Substitutions in an antibody Fv modelled against a bacterial transcriptional repressor

The target is a bacterial transcriptional repressor, or possibly one domain of it: MRHSTGQKDRESRLLRQLREKGYKLTSQRLAIIHLLAGDTSHPSASDVLKRARKRVPKISMSTVYYALDMLKREGLIRELEFYEKENRYDINISDHINLVCRKCGKIEDFMGEVPLSPTEVEGKTGFRPEGMRFEFYGYCRACKNRGKR

The starting Fv, numbered sequentially along each chain, is: VH: DVQLQESGPSLVKPSQTLSLTCSVTGDSITSDLWSWIRKFPGNRLEYMGYVSGSGYTDYNPSLKSRISITRDTSKNQYYLDLNSVTTEDTATYYCANFFLIYWGQGTLVTVSA VL: DIVLTQSPATLSVTPGNSVSLSCRASQSVDDNLHWYQQKSHESPRLLIKFADILESGIPSRFSGSGSGTDFTLSINSVETEDFGMYFCQQNFDFPYTFGGGTKLEIK

The two are predicted to dock like this:
């Protein structure tokens, strides 16, 4: 049973870094962190609140936002902004490609190589990249039989 | 409904390891965090630590060098190991979920020569 | 560690009367304070979560109040089944802690 080993390592790094920075680890924060650490569905803050309230009935949207903002500021989660949609949160902060379904809004990771390097961009343009966002838009397996491609 | 049940020996000798099992039904142990708590003679309660569904643990500093909490997702169980016990470890031991809503029945463990 | 001090240690009450139990935290826990009942030979039972939210299935004669450092559990018109130990518990900061308890005696 090796599936949870990667999640445990991620949780350990998240919690260690937050403790070293002096954050209080309330039960609410711990519940949100563990929920996010195991969630690759790229949830919105509303998704997180709904799931958290099943265990922590008094949890507020502001508590959820503070936890997500804390993780974002510490570089432990990525915020994905979408026009006219709620922001989504990606616990996978490594370089990867996101597959965005135009029908259902599902976001999946594709762990293929990003075809451009920051070094190549700087060499050709003089611009120093500090980040990128790489996405394919289309239809997921469930939606491709019903949508136009 | 979630149900928890402790199992293990009721008598342990000093210097040995106290080992307990919590069996969980009605929910997957990967969906929550899971706690061990003990109650000493005299009604003092102590939160011992927790394990997450992924296996991450945190322990009360008073026990840190002696305690280990582990889990087995295929059996839907989690475990307490407390090393080098003394008579001061005599207590009723409870398993519970993280927010302490669902508790096991408790098991009295006596540490005696 | 956050210390929770409960008072009184023992409270004797005639059924039908109302009582209040106190829990004081050594530092603020906001509303992360919960109340448990434990009868002889039973597991602790959650009564009040987050200072003032009654747990499902708990009689309405129980209520909680307070925030920060000072918290109260109230029992309106105590019944004979209410005899037992009462503990407060904080989950604000690790390690999470319990109060020393108040023994409620029906008399």
């Amino acid at each position: 049973m090796r599936h949870s080993t990667g999640q445990k390592d991620r949780e350990s790094r998240l919690l260690r870094q937050l403790r070293e920075k002096g954050y209080k680890l309330t039960s609410q924060r711990l519940a949100i962190i563990h929920l996010l650490a195991g969630d690759t569905s790229h949830p919105s803050a509303s998704d997180v609140l709904k799931r958290a309230r099943k265990r922590v009935p008094k949890i507020s949207m502001s508590t959820v936002y503070y936890a997500l903002d804390m993780l974002k500021r510490e570089g432990l989660i990525r915020e994905l902004e979408f026009y006219e949609k709620e922001n989504r949160y990606d616990i996978n902060i490594s370089d990867h490609i996101n597959l965005v379904c135009r029908k259902c809004g599902k976001i999946e990771d594709f762990m293929g190589e990003v075809p451009l390097s920051p070094t190549e961009v700087e060499g050709k343009t003089g611009f120093r990249p500090e980040g990128m966002r790489f996405e394919f838009y289309g239809y997921c397996r469930a939606c491709k039989n019903r949508g136009k491609r | 409904d979630v149900q928890l049940q402790e199992s293990g020996p009721s008598l342990v000798k000093p210097s040995q390891t106290l080992s307990l099992t919590c069996s969980v039904t009605g929910d997957s142990i990967t969906s929550d965090l899971w706690s061990w708590i003990r109650k000493f003679p005299g009604n003092r309660l102590e939160y011992m630590g927790y394990v997450s569904g992924s296996g991450y643990t945190d322990y009360n500093p008073s026990l840190k060098s002696r305690i280990s909490i582990t889990r087995d997702t295929s059996k839907n169980q989690y475990y307490l190991d407390l090393n080098s016990v003394t008579t001061e470890d005599t207590a009723t031991y409870y398993c519970a979920n993280f927010f302490l809503i669902y508790w096991g029945q408790g098991t009295l463990v006596t540490v005696s020569a | 560690d956050i210390v929770l001090t409960q008072s009184p240690a023992t409270l004797s009450v005639t059924p039908g009367n109302s009582v209040s139990l106190s829990c004081r935290a050594s530092q603020s826990v906001d509303d992360n304070l919960h109340w448990y009942q434990q009868k002889s030979h039973e597991s602790p039972r959650l009564l009040i979560k987050f200072a003032d939210i009654l747990e499902s299935g708990i009689p309405s004669r129980f209520s909680g109040s307070g925030s920060g450092t000072d918290f109260t559990l109230s029992i309106n018109s105590v019944e004979t089944e209410d005899f037992g130990m009462y503990f407060c518990q904080q989950n604000f900061d690790f390690p999470y802690t319990f109060g020393g308890g108040t023994k409620l005696e029906i008399k």

All structures and effects on binding are computational predictions, not measurements.

With VH F99D and VL Y96S, the modelled complex seems more loosely bound than the starting design, which remains the baseline. VH Phe99 in CDR-H3 originally packs against target Ser27, Ala31, Arg55 and Val56, while VL Tyr96 in CDR-L3 hydrogen-bonds to the backbone of target Leu25. The mutant has no reliable pose, but small polar residues probably cannot fill the space these rings leave.

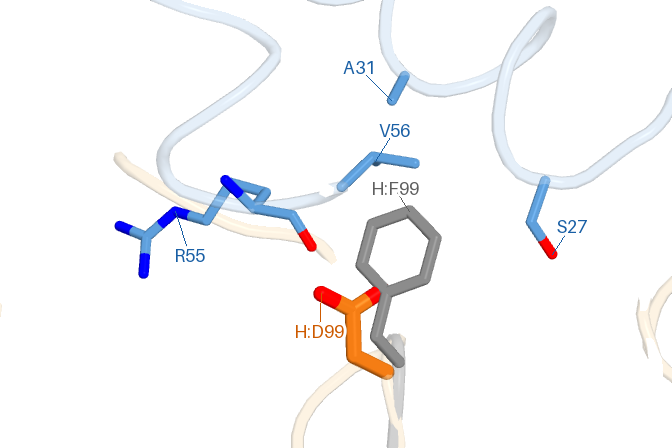
VH F99D is overlaid on the earlier pose near target Ser27, Ala31, Arg55 and Val56, with the old side chain gray, the new one orange and target residues blue. Each close-up shows one of several predicted models, with close polar atoms joined by dashes; only those that persist from model to model count as bonds in the text.

In the VH L33F, VL D31S mutant, the predicted hold on the target is much stronger, making this the new baseline. In CDR-H1, VH Leu33 packs only against target His34, whereas the larger phenylalanine also reaches Glu11 and Leu15. VL Ser31 in CDR-L1 gives up a salt bridge to target Lys58. The pose shifts, and VH Ser54 gains hydrogen bonds to target Ser12. Broader packing may explain the gain, although neither substitution is tested alone.

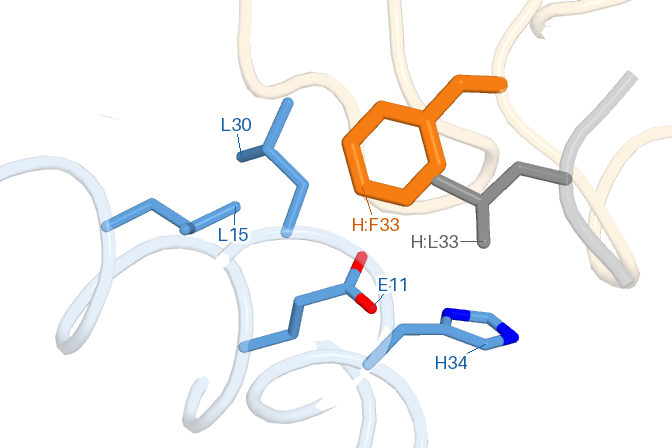
VH L33F is shown with target Glu11, Leu15, Leu30 and His34.

The interaction made by the VH F33V, VH Y56F, VL N32K mutant is predicted to lose much of the baseline's strength. No dependable pose emerges. Valine probably lacks the reach of VH Phe33, and lysine replaces VL Asn32's hydrogen bonds to target Ser27 and Gln28 with a positive charge near target Lys58. VH Tyr56 in CDR-H2, which packs on target Leu15, Arg16 and Leu25, loses only its hydroxyl.

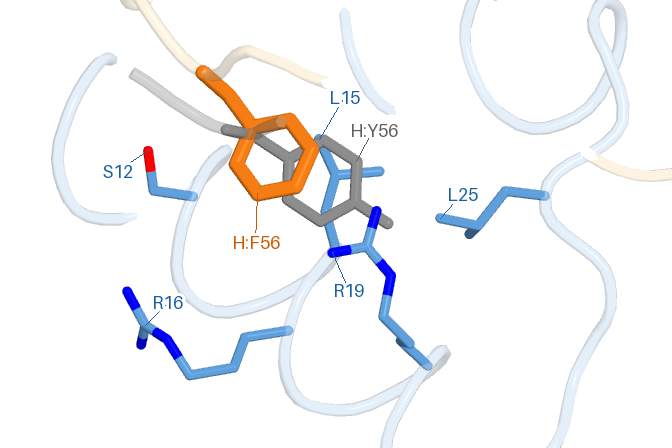
VH Y56F is shown with target Ser12, Leu15, Arg16, Arg19 and Leu25.

Swapping in VH S31N, VH Y50A and VL D93T is expected to leave a far weaker binder, again without a trustworthy pose. In the baseline, VH Ser31 makes a backbone hydrogen bond to target Arg55, VH Tyr50 covers target Leu30, and VL Asp93 pairs with target Lys24. Removing both a ring and a salt bridge plausibly accounts for the loss.

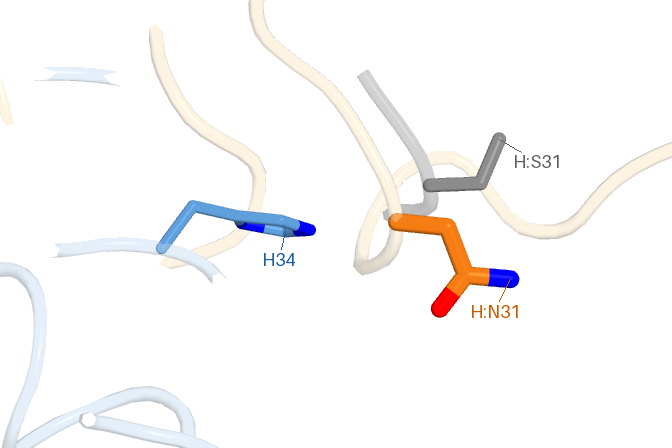
VH S31N is shown with target His34.

Relative to the baseline, VH S31Y with VH T57N makes a poorer predicted binder. The backbone hydrogen bond at VH position 31 moves from target Arg55 to His34, and VH Asn57 forms one to target Arg19, which threonine only grazes. These contacts do not explain the decline.

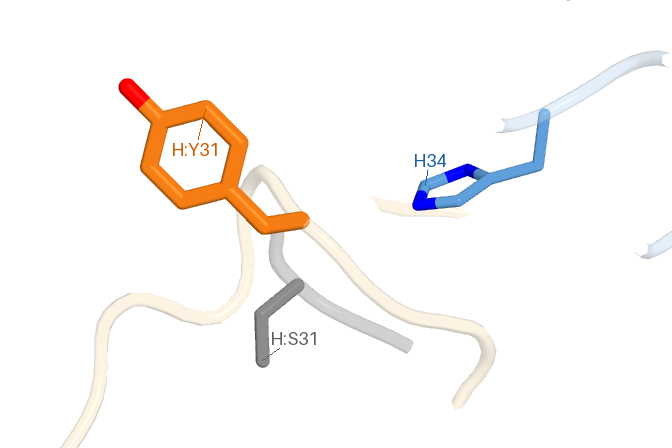
VH S31Y is shown with target His34.

With VH S54A and VL S31E, the modelled complex seems more loosely bound. The VH Ser54 hydroxyl in CDR-H2 hydrogen-bonds to target Glu11 and Ser12; alanine keeps only the backbone bond to Ser12 and packing on Lys8. VL Glu31 rests against target Lys58 without forming a salt bridge, and VL Asn32 loses its bond to target Ser27. The missing hydrogen bonds are a likely cause.

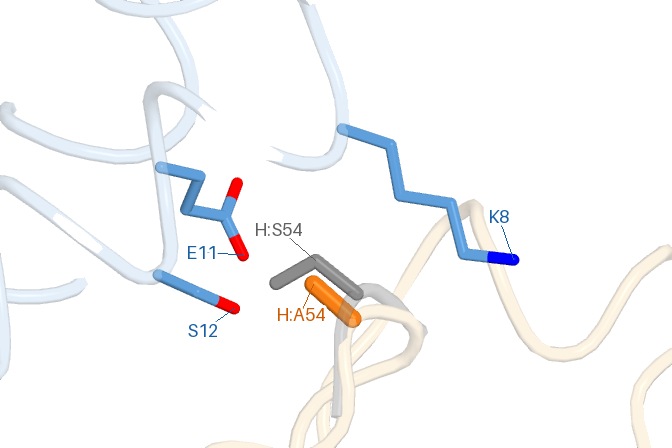
VH S54A is shown with target Lys8, Glu11 and Ser12.

In the VH S54T, VL N91Y, VL F92T mutant, the predicted hold is much weaker and the pose is uncertain. Threonine retains a hydroxyl at VH position 54, and VL Phe92 has little target contact to lose. VL Asn91, however, sits directly against target Ser27, where a tyrosine may be too bulky.

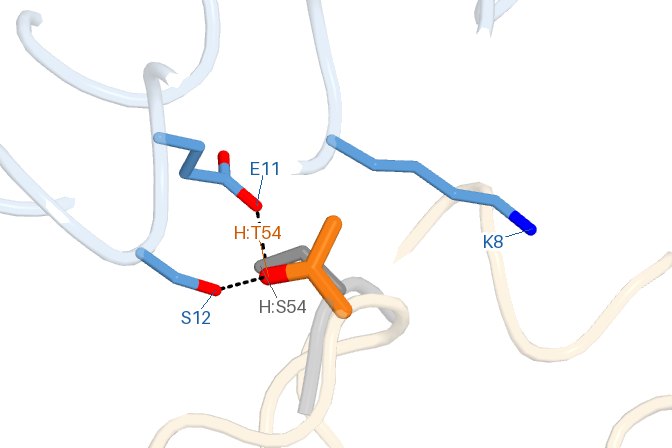
VH S54T is shown with target Lys8, Glu11 and Ser12.

The interaction made by the VH Y56F, VL N91L, VL F94L mutant gains predicted strength, and this becomes the baseline. VH Phe56 keeps tyrosine's packing on target Leu15, Arg16 and Leu25 and adds Ser12 and Arg19. VL Leu91 preserves the backbone hydrogen bond to target Ser27, while neither residue at VL position 94 makes lasting contact. Wider nonpolar packing may be responsible, which suggests that the earlier loss with VH Y56F came from the accompanying substitutions.

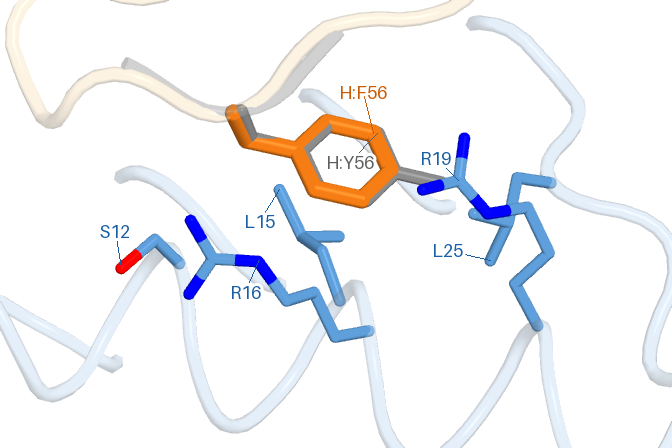
VH Y56F is shown with target Ser12, Leu15, Arg16, Arg19 and Leu25.

Swapping in VH F56Q and VH F98N is expected to leave a far weaker binder. VH Gln56 hydrogen-bonds to target Ser12 but abandons Leu15, Arg16, Arg19 and Leu25. In CDR-H3, VH Asn98 trades packing on target Ser27 and Leu30 for a bond to the Ser27 backbone. New hydrogen bonds apparently cannot make up for uncovering these leucines.

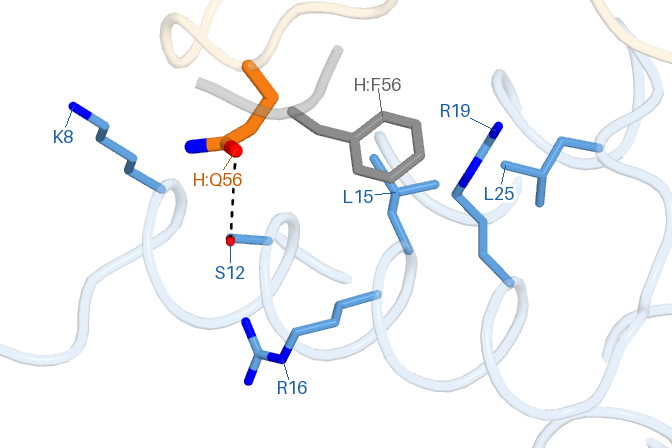
VH F56Q is shown with target Lys8, Ser12, Leu15, Arg16, Arg19 and Leu25.

Relative to the baseline, VH T30D, VH Y50F and VL N32F make a better predicted binder, and all are carried forward. VH Asp30 in CDR-H1 forms a salt bridge with target Lys8, which threonine only brushes. VL Phe32 packs against target Gln28, Val56 and Lys58, where asparagine makes little contact, and VH Phe50 still covers target Leu30. Either the charge pair or the added ring could contribute.

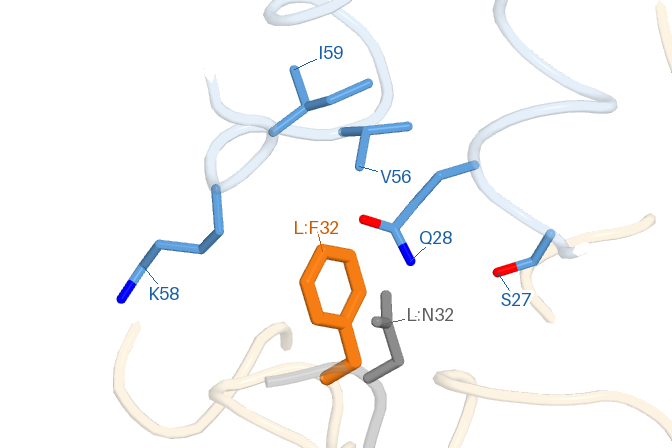
VL N32F is shown with target Ser27, Gln28, Val56, Lys58 and Ile59.

With VH G53E and VL F32V, the modelled complex seems more loosely bound. Unlike glycine, VH Glu53 packs on target Lys8 and His34, but it brings a negative charge close to target Glu11. VL Val32 keeps target Gln28 and loses Val56 and Lys58. Repulsion and reduced packing are both plausible causes.

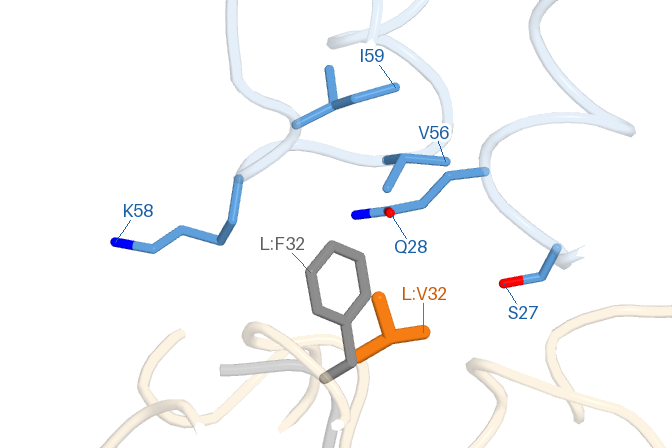
VL F32V is shown with target Ser27, Gln28, Val56, Lys58 and Ile59.

In the VH D30T, VH T57S, VH F99W mutant, the predicted hold is essentially unchanged, and the baseline stays. VH Thr30 touches target Lys8 without the salt bridge, and VH Ser57 retains the backbone bond to target Arg19. VH Trp99 still covers target Ala31 and Val56, exchanging Arg55 for Ser27, so a larger ring appears to fit.

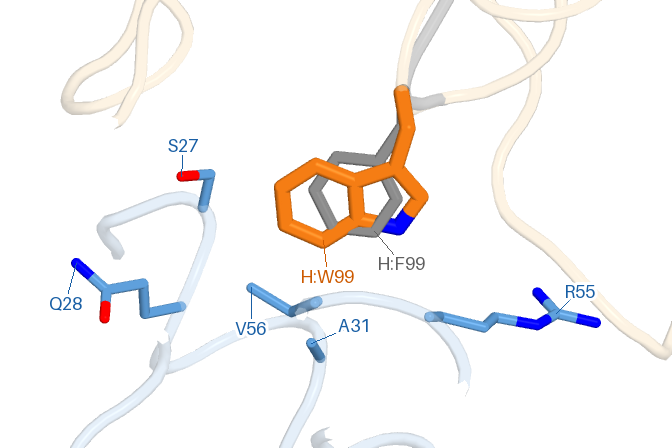
VH F99W is shown with target Ser27, Gln28, Ala31, Arg55 and Val56.

The interaction made by the VH D30E, VH S52T mutant keeps roughly the baseline's predicted strength and is not adopted. The longer VH Glu30 still pairs with target Lys8, and VH Thr52, like serine, only skims target Glu11. Both substitutions conserve the original chemistry.

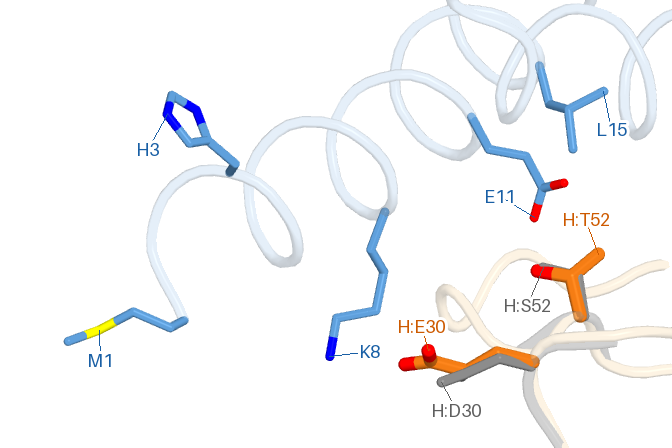
VH D30E and VH S52T are shown with target Met1, His3, Lys8, Glu11 and Leu15.

Swapping in VH S54T and VL F92L is expected to leave an about equally good binder, so the baseline stands. VH Thr54 keeps the hydrogen bond to target Glu11 and adds bonds to Ser12, though it packs less widely. VL Leu92 gains backbone bonding to target Ser27. The earlier loss with VH S54T therefore probably arose in CDR-L3.

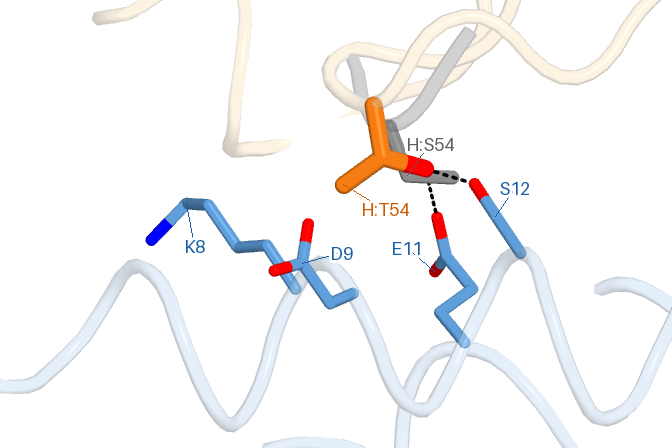
VH S54T is shown with target Lys8, Asp9, Glu11 and Ser12.

Relative to the baseline, VH F99T with VL L94R makes a far poorer predicted binder. VH Thr99 loses the ring's packing on target Ala31, Arg55 and Val56 and finds no stable partner. VL Arg94 replaces a marginal leucine contact with a positive charge near target Arg19. Either could be costly, and the lost ring echoes VH F99D.

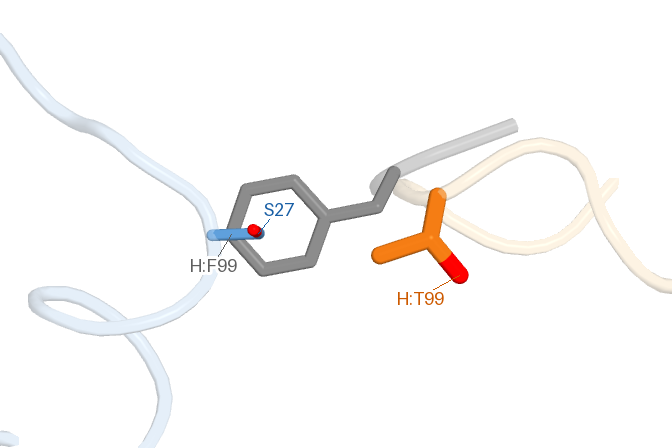
VH F99T is shown with target Ser27, the old binder being overlaid on the new pose.

With VH D30S, VL F32N and VL Y96F, the modelled complex seems about as tightly bound, and the baseline is retained. VH Ser30 replaces the salt bridge to target Lys8 with a hydrogen bond. VL Asn32 trades the ring's packing for a hydrogen bond to target Gln28, and VL Phe96 packs on target Ser27 as tyrosine does. Well-placed polar contacts apparently suffice at VH position 30 and VL position 32.

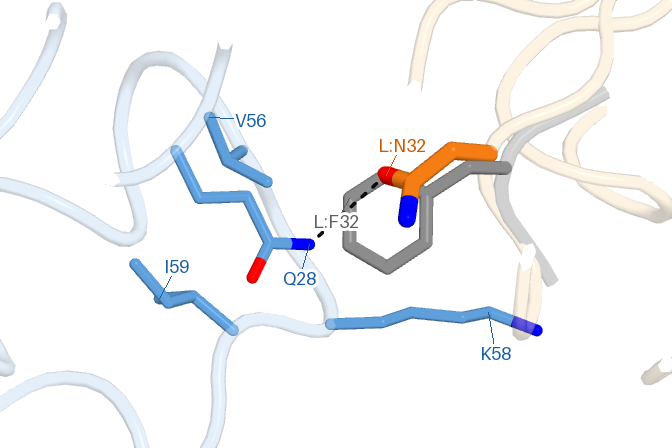
VL F32N is shown with target Gln28, Val56, Lys58 and Ile59.

In the VH D30R, VH D32G, VL F32N mutant, the predicted hold is much weaker. VH Arg30 faces the like charge of target Lys8, VH Gly32 forfeits a salt bridge to target Arg55, and VL Asn32 now only grazes target Gln28 and Val56. Since VL F32N is tolerated in the preceding mutant, the charge changes in CDR-H1 are the likelier cause.

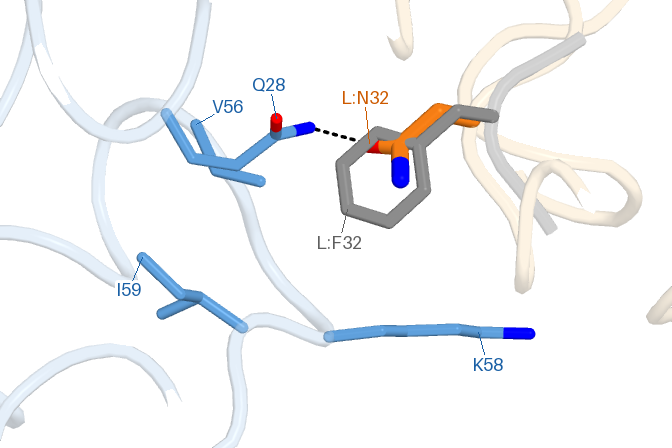
VL F32N is shown with target Gln28, Val56, Lys58 and Ile59.

The best design carries VH T30D, L33F, Y50F and Y56F with VL D31S, N32F, N91L and F94L. It is predicted to bind far better than the start, with moderate confidence in the modelled interface: VH: DVQLQESGPSLVKPSQTLSLTCSVTGDSIDSDFWSWIRKFPGNRLEYMGFVSGSGFTDYNPSLKSRISITRDTSKNQYYLDLNSVTTEDTATYYCANFFLIYWGQGTLVTVSA VL: DIVLTQSPATLSVTPGNSVSLSCRASQSVDSFLHWYQQKSHESPRLLIKFADILESGIPSRFSGSGSGTDFTLSINSVETEDFGMYFCQQLFDLPYTFGGGTKLEIK

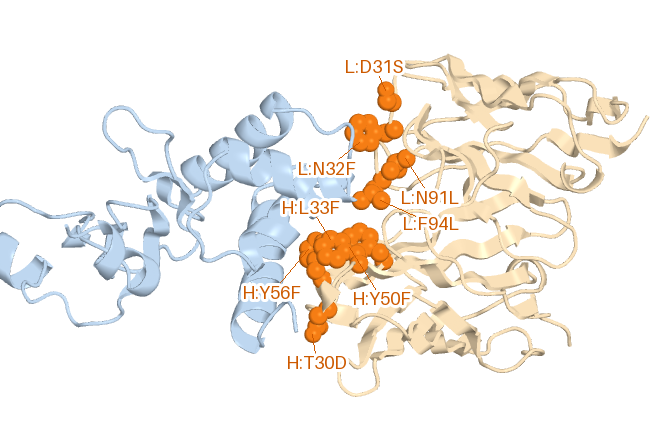
The final complex is shown with the target pale blue, the binder pale orange and side chains that differ from the start as orange spheres.

Overall, the predictions favor aromatic cover of the target's helical face: VH Phe33 on Glu11, Leu30 and His34, VH Phe50 and Phe98 on Leu30, VH Phe56 around Leu15 and Leu25, and phenylalanine or tryptophan at VH position 99 over Ala31 and Val56. VL position 32 accepts phenylalanine or asparagine beside target Gln28. VH position 54 appears to need a small hydroxyl side chain for target Glu11 and Ser12, and VL position 91 suits leucine or asparagine against target Ser27.

Around this core, the favored design pairs VH Asp30, Asp32 and Asp58 with target Lys8, Arg55 and Arg19, and VL Asp52 and Asp93 with target Lys58 and Lys24, although VH position 30 also tolerates glutamate, serine or threonine. As inferred from combined substitutions, the predictions disfavor small or polar replacements for the VH rings, a bulky ring at VL position 91, negative charge beside target Glu11, and positive charge near target Lys8, Arg19 or Lys58.